# Tuning a nanobody against 5-formyltetrahydrofolate cyclo-ligase

The surface this nanobody covers on 5-formyltetrahydrofolate cyclo-ligase spans helices, loops and strands, mixing exposed hydrophobic side chains with charged and polar ones.

Target sequence: MTYSKKELRQAYIARLQQLDLNTRLHEEKRLTSLLFDQPEWMNAKVIATTLSQSLELDTSPIILHARHENRQIVVPRTLPDRQMEFVALNEDTEFVETTFGILEPKDGRVYQPDEIDLMIVPGVAFTLSGRRIGFGGGYYDRYLDKYNGDTVSLSFTTQLANENEWQSDQYDRHVNKVLSLPETD

Starting nanobody: EVQLVESGGGVVQPGGSLRLSCAASGFLFRVSSMSWVRQAPGKGPEWVSWIKPGATKIFYADSVKGRFTISRDNSKNTLYLQMNSLRPEDTALYYCARDLGTEGPSRIPYSSQGTLVTVSS

Every structure and every shift in binding here is a computed prediction, unconfirmed by experiment. Residues are numbered sequentially along each chain, not by an antibody scheme.

## Round 1: Arg107 to Lys and Pro109 to Leu

The binder's Arg107 hydrogen-bonds to the target backbone at Gln17 and Leu19, close to the like-charged Arg24, while Pro109 rests on target Leu21 and Leu25. Changing both leaves the ranking about level, so the start remains the running best.

Lys107 keeps only the Gln17 bond, Leu109 lies against Arg24 and Leu25, and binder Thr102 loses its packing against target Gln53. Gains and losses may cancel.

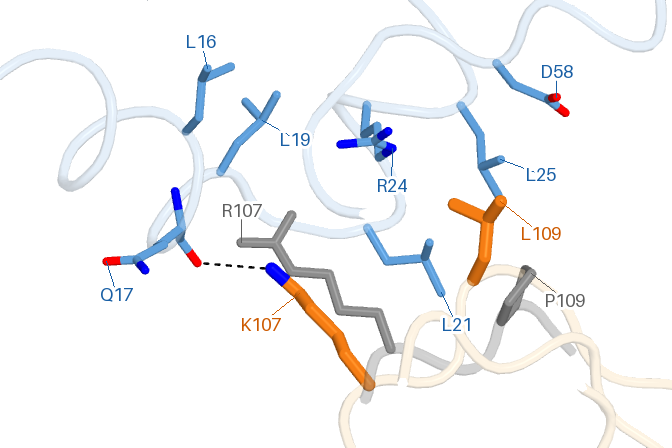
Arg107 to Lys and Pro109 to Leu, with old side chains gray, new ones orange, and target residues including Gln17, Leu19, Arg24 and Leu25 blue. Here and below, any dashes link polar atoms that lie close in one sampled model; the text goes by what most predictions agree on, which may be fewer bonds.

## Round 2: Thr102 to Leu

Thr102 sits against Gln53 in a target loop. With leucine, the design ranks about the same and is set aside. The larger side chain meets the same glutamine and finds no new partner.

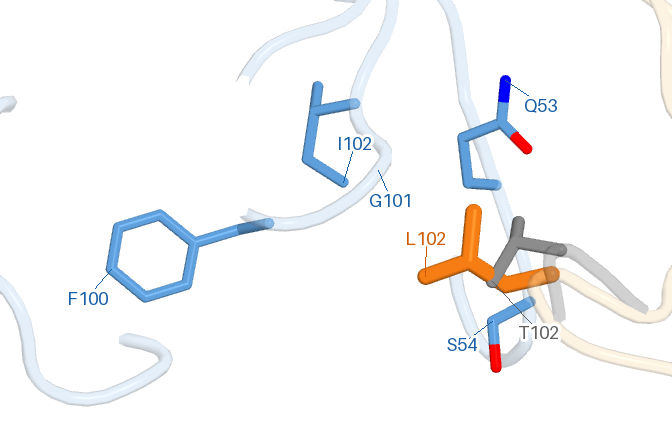
Thr102 to Leu beside target Gln53 and Ser54.

## Round 3: Arg98 to Leu

Arg98 forms a salt bridge with the target's Asp58 and a hydrogen bond with its Ser60. The leucine variant is predicted to bind far more weakly and is dropped. It cannot be placed reliably on the target, but leucine can make neither polar interaction, which probably explains the loss.

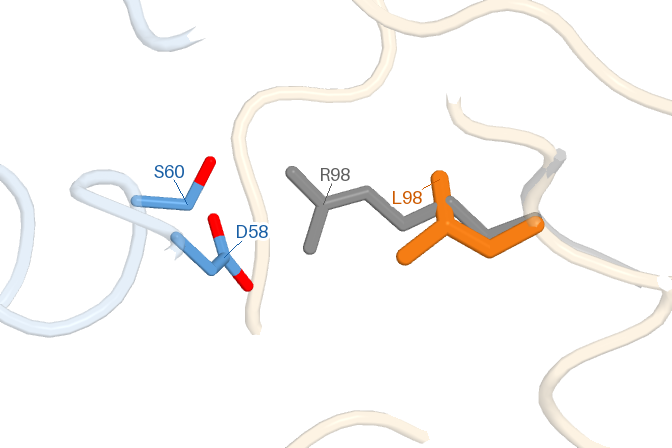
Arg98 to Leu, laid onto the earlier design's pose, with target Asp58 and Ser60.

## Round 4: Arg30 to Ala and Pro109 to Leu

Arg30 hydrogen-bonds to the target backbone at Asn90, Glu91 and Thr93, near the positive Arg67. Pro109 touches target Leu21 and Leu25. Together, the substitutions rank better and give a new running best.

Ala30 makes no lasting contact, Leu109 covers both leucines, and binder Tyr110 gains a hydrogen bond to target Asp58. Less charge repulsion or fuller hydrophobic packing could be responsible, but neither substitution is tested alone.

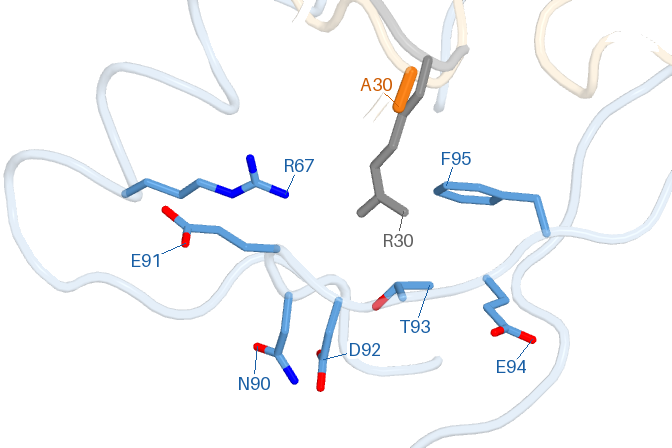
Arg30 to Ala near target Arg67, Asn90, Glu91 and Thr93.

## Round 5: Leu109 to Tyr

The newly installed Leu109 lies on Leu21 and Leu25 of a target helix. Tyrosine is predicted to boost binding and is carried forward. It retains both leucines, reaches Arg24 and hydrogen-bonds to Glu28. A broad ring with a polar tip seems well suited to this hydrophobic patch with charged edges.

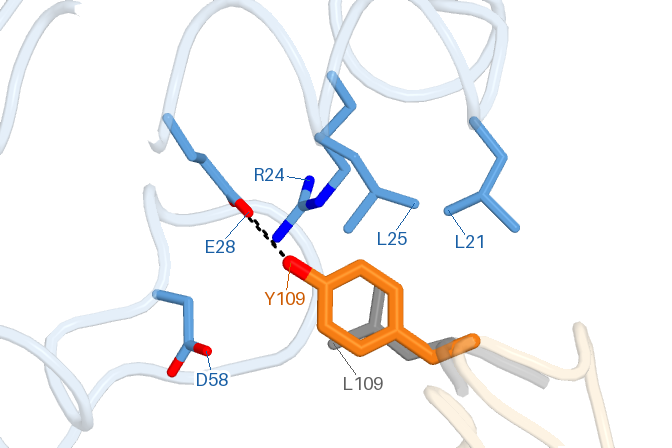
Leu109 to Tyr with target Leu21, Arg24, Leu25 and Glu28.

## Round 6: Thr102 to Tyr and Arg107 to Asn

In the running best, Thr102 only grazes target Gln53 and Ser54, and Arg107 bonds to the backbone of target Leu19. This pair of substitutions ranks far lower and is discarded.

Tyr102 leans on Gln53 and hydrogen-bonds to the backbone of target Phe100. However, Asn107 has no stable partner, and Tyr109 loses its bond to target Glu28. Asparagine may be too short to replace arginine, though either substitution could be at fault.

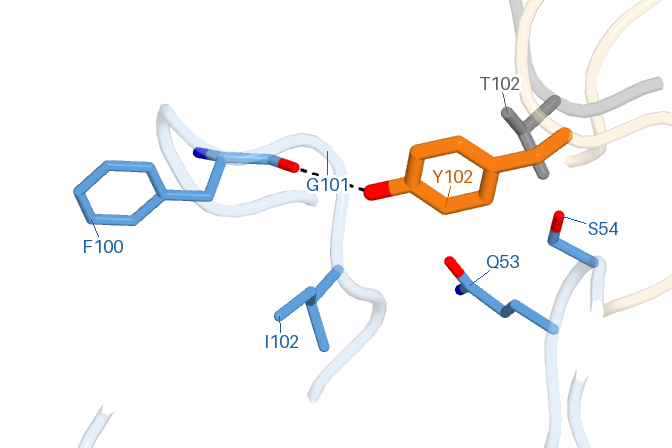
Thr102 to Tyr near target Gln53, Ser54 and Phe100.

## Round 7: Leu28 to Gly

Leu28 nestles against Ser60, Ile63 and Leu64 on another target helix, and its backbone hydrogen-bonds to Ser60. Glycine is predicted to diminish binding sharply, so leucine stays. No dependable bound arrangement emerges. Removing the side chain likely costs hydrophobic packing and loosens the binder's loop.

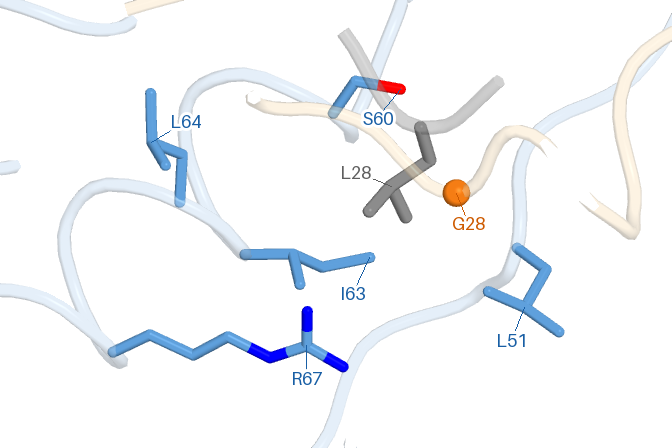
Leu28 to Gly with target Ser60, Ile63 and Leu64.

## Round 8: Leu28 to Asn and Val31 to Trp

Leu28 holds those same helix contacts, while Val31 fits against the target's Leu51, Phe95 and Leu103. The double variant ranks far worse and is not kept. Its placement is uncertain. Asparagine may be too polar for the helix, or tryptophan too bulky for valine's space, and this round cannot separate the two.

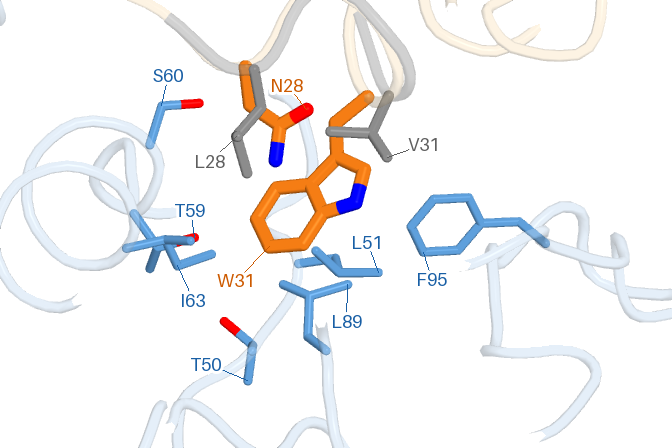
Leu28 to Asn and Val31 to Trp, laid onto the earlier design's pose, near target Leu51, Ser60, Ile63 and Phe95.

## Round 9: Tyr109 to Glu

Tyr109 covers target Leu21, Arg24 and Leu25 and bonds to Glu28. With glutamate, the nanobody is predicted to bind much more weakly, so tyrosine remains. Glu109 hardly reaches the two leucines, and neighboring Tyr110 loses its packing against Leu25. A carboxylate probably makes a poor cover for hydrophobic surface, especially near the acidic Glu28.

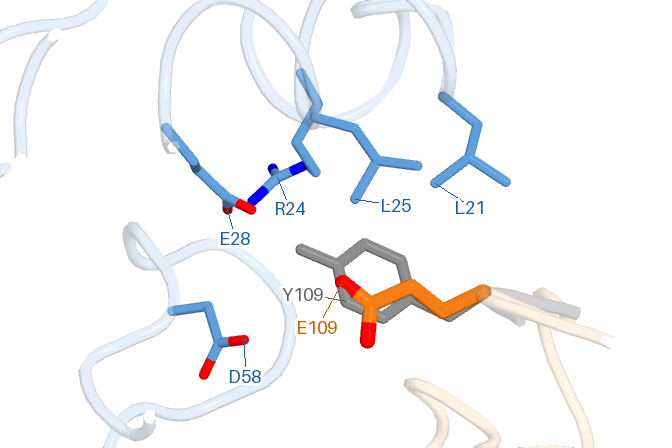
Tyr109 to Glu with target Leu21, Arg24, Leu25 and Glu28.

## Round 10: Lys52 to Gln

Lys52 lies along Glu97 on a target strand and forms a salt bridge with it. Glutamine ranks lower and is passed over. It still touches Glu97 and hydrogen-bonds to it, suggesting that lysine's positive charge adds something a neutral bond cannot.

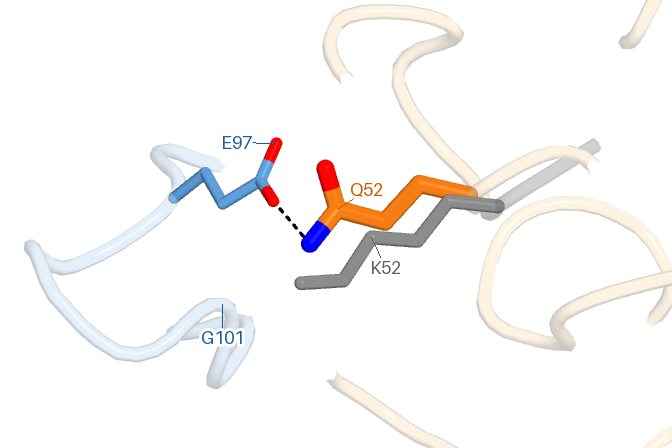
Lys52 to Gln beside target Glu97 and Gly101.

## Round 11: Lys52 to Ile

The same lysine, paired with target Glu97, now gives way to a branched hydrophobic residue. The variant ranks worse, leaving the running best unchanged. Ile52 scarcely meets Glu97, and although binder Lys57 picks up a salt bridge to it, that apparently does not compensate.

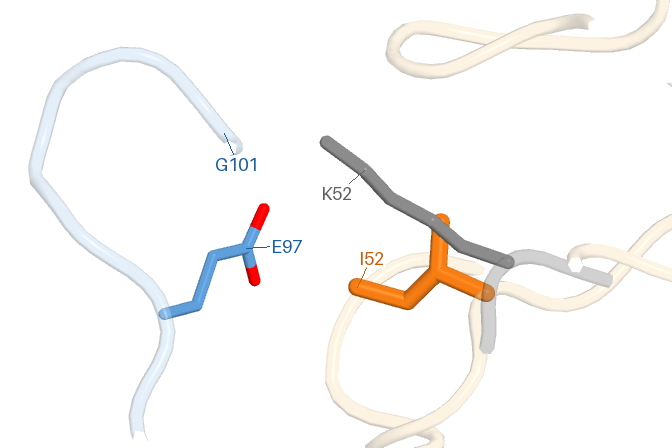
Lys52 to Ile beside target Glu97 and Gly101.

## Round 12: Val31 to Met

Val31 contacts the target's hydrophobic cluster of Leu51, Phe95 and Leu103. Methionine is predicted to diminish binding and is not adopted. It touches the same residues, so the contacts alone do not explain the result. A compact, less flexible side chain may simply fit better.

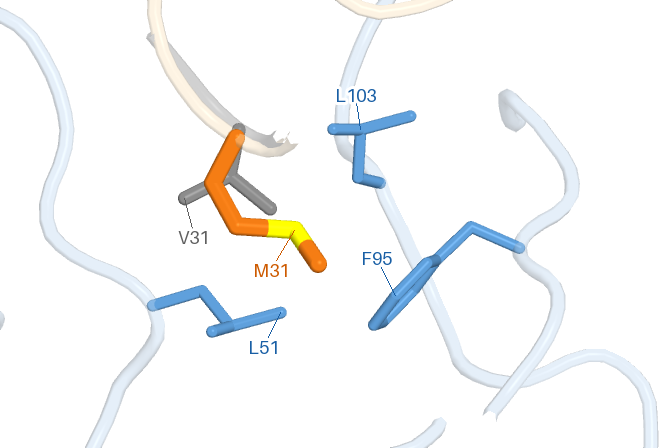
Val31 to Met with target Leu51, Phe95 and Leu103.

## Round 13: Phe27 to Ser

Phe27 makes only glancing contact with target Ser60 and Leu64. Serine ranks far lower, and phenylalanine is retained. The variant has no reliable pose, and such light contacts do not account for so large a drop. The ring may instead support the loop that presents binder Leu28 and Val31.

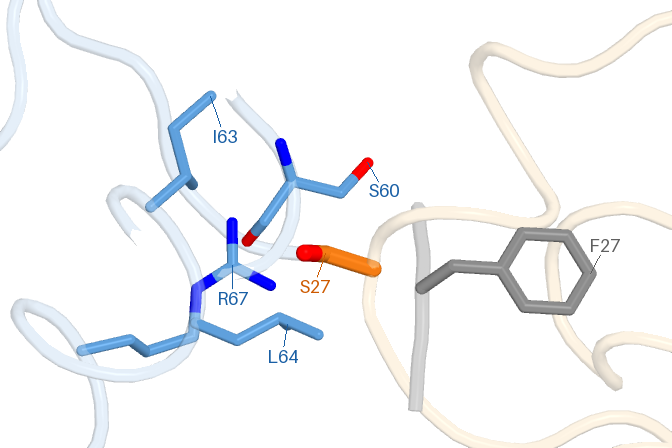
Phe27 to Ser, laid onto the earlier design's pose, near target Ser60 and Leu64.

## Round 14: Val31 to Thr and Ile108 to Leu

Val31 rests on target Leu51, Phe95 and Leu103, whereas Ile108 just brushes target Leu21. The combination ranks worse and is left behind.

Thr31 loses Leu51, Leu108 still only skims Leu21, and binder Thr102 settles against target Gln53. Putting a hydroxyl in the hydrophobic cluster is a plausible cost, though its effect is not isolated.

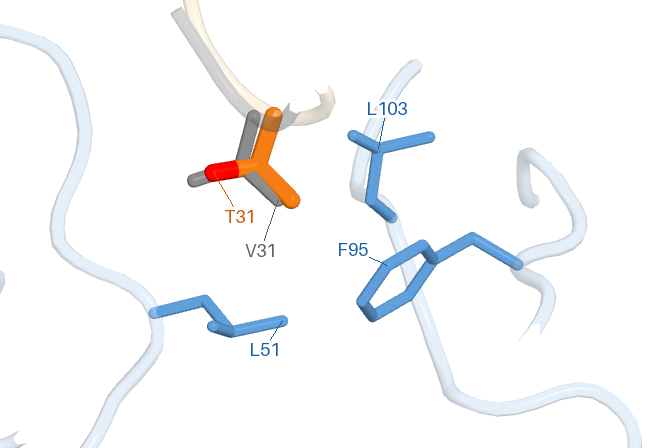
Val31 to Thr with target Leu51, Phe95 and Leu103.

## Round 15: Gly54 to Leu

Gly54 has no persistent contact with the target. With leucine there, the design is predicted to bind more tightly and becomes the running best. Leu54 lies across target Phe95, Val96 and Leu103, probably burying hydrophobic strand surface that glycine leaves uncovered.

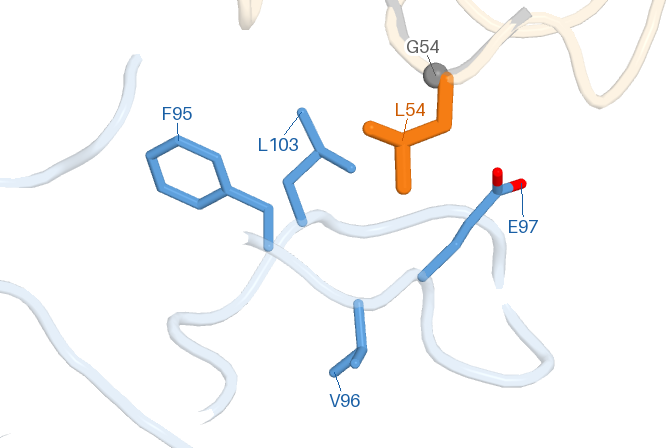
Gly54 to Leu with target Phe95, Val96 and Leu103.

## Round 16: Leu28 to His

Leu28 still sits against target Ser60, Ile63 and Leu64. Histidine ranks much worse and is rejected. The backbone bond to Ser60 survives, but the side chain trades its helix contacts for target Leu89. As with glycine, the likely cost is the loss of leucine's nonpolar fit.

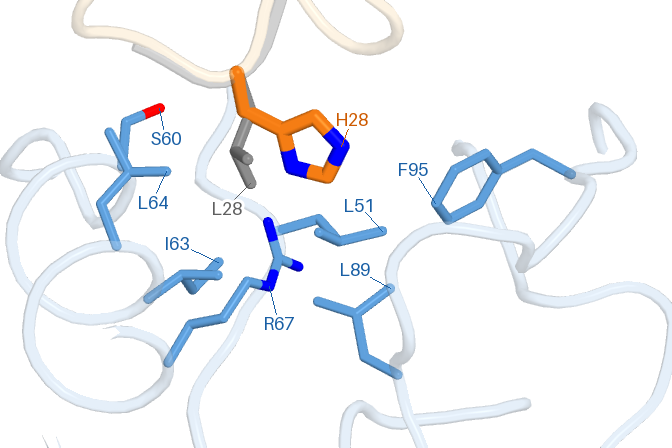
Leu28 to His near target Ser60, Ile63, Leu64 and Leu89.

## Round 17: Tyr109 to Glu

This substitution returns in the design carrying Leu54, where Tyr109 contacts target Leu21 and Leu25 without the Glu28 bond. The variant ranks lower, so tyrosine is kept. Glu109 again only grazes the leucines, although binder Arg98 gains a hydrogen bond to target Ser60. This suggests that tyrosine's packing matters even without its hydrogen bond.

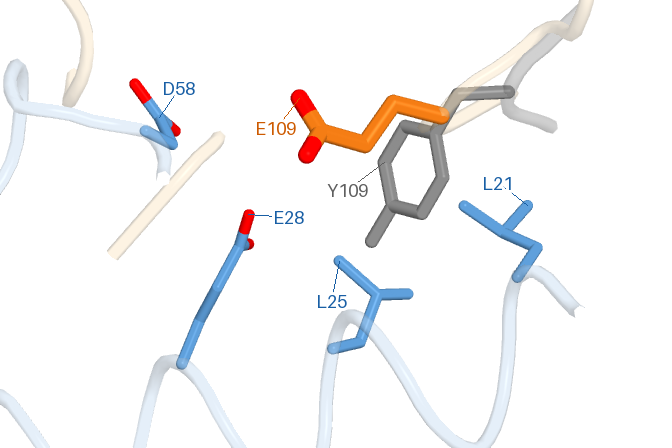
Tyr109 to Glu near target Leu21, Leu25 and Glu28.

## The overall best design

The design from round 15 ranks far better than the start, and its interface is predicted with confidence. It carries Arg30 to Ala, Gly54 to Leu and Pro109 to Tyr, the last by way of leucine.

Final nanobody: EVQLVESGGGVVQPGGSLRLSCAASGFLFAVSSMSWVRQAPGKGPEWVSWIKPLATKIFYADSVKGRFTISRDNSKNTLYLQMNSLRPEDTALYYCARDLGTEGPSRIYYSSQGTLVTVSS

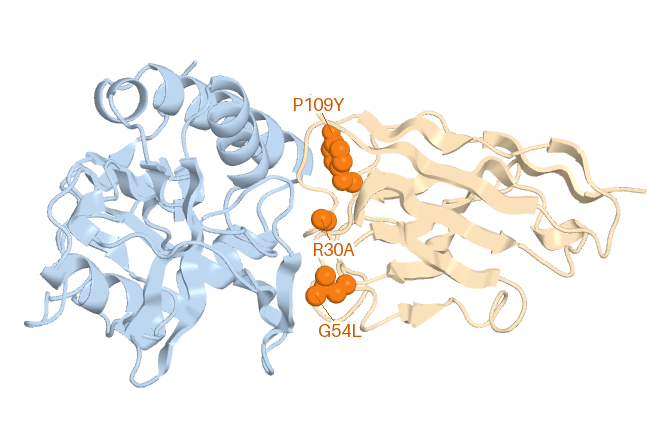
The whole final complex, with the target pale blue, the binder pale orange and side chains that differ from the start as orange spheres.

## What this target wants from a binder

The predictions favor covering three hydrophobic patches. Binder Leu28 suits the target helix at Ile63 and Leu64. A compact Val31, joined by Pro53 and Leu54, covers the area around target Phe95 and Leu103. Tyrosine is the best residue tried at binder position 109, over target Leu21 and Leu25.

They also favor positive partners for the target's acids, with binder Arg98 facing Asp58 and binder Lys52 facing Glu97. Phe27 appears worth keeping despite its light contact. On less direct evidence, so does a long, basic side chain at binder position 107.

The changes to avoid in the binder are neutralizing those salt bridges, putting glycine or a polar residue at 28, lengthening the side chain at 31, and placing an acid at 109. A positive charge at 30, near target Arg67, may also be unfavorable, though it is only ever removed alongside another substitution.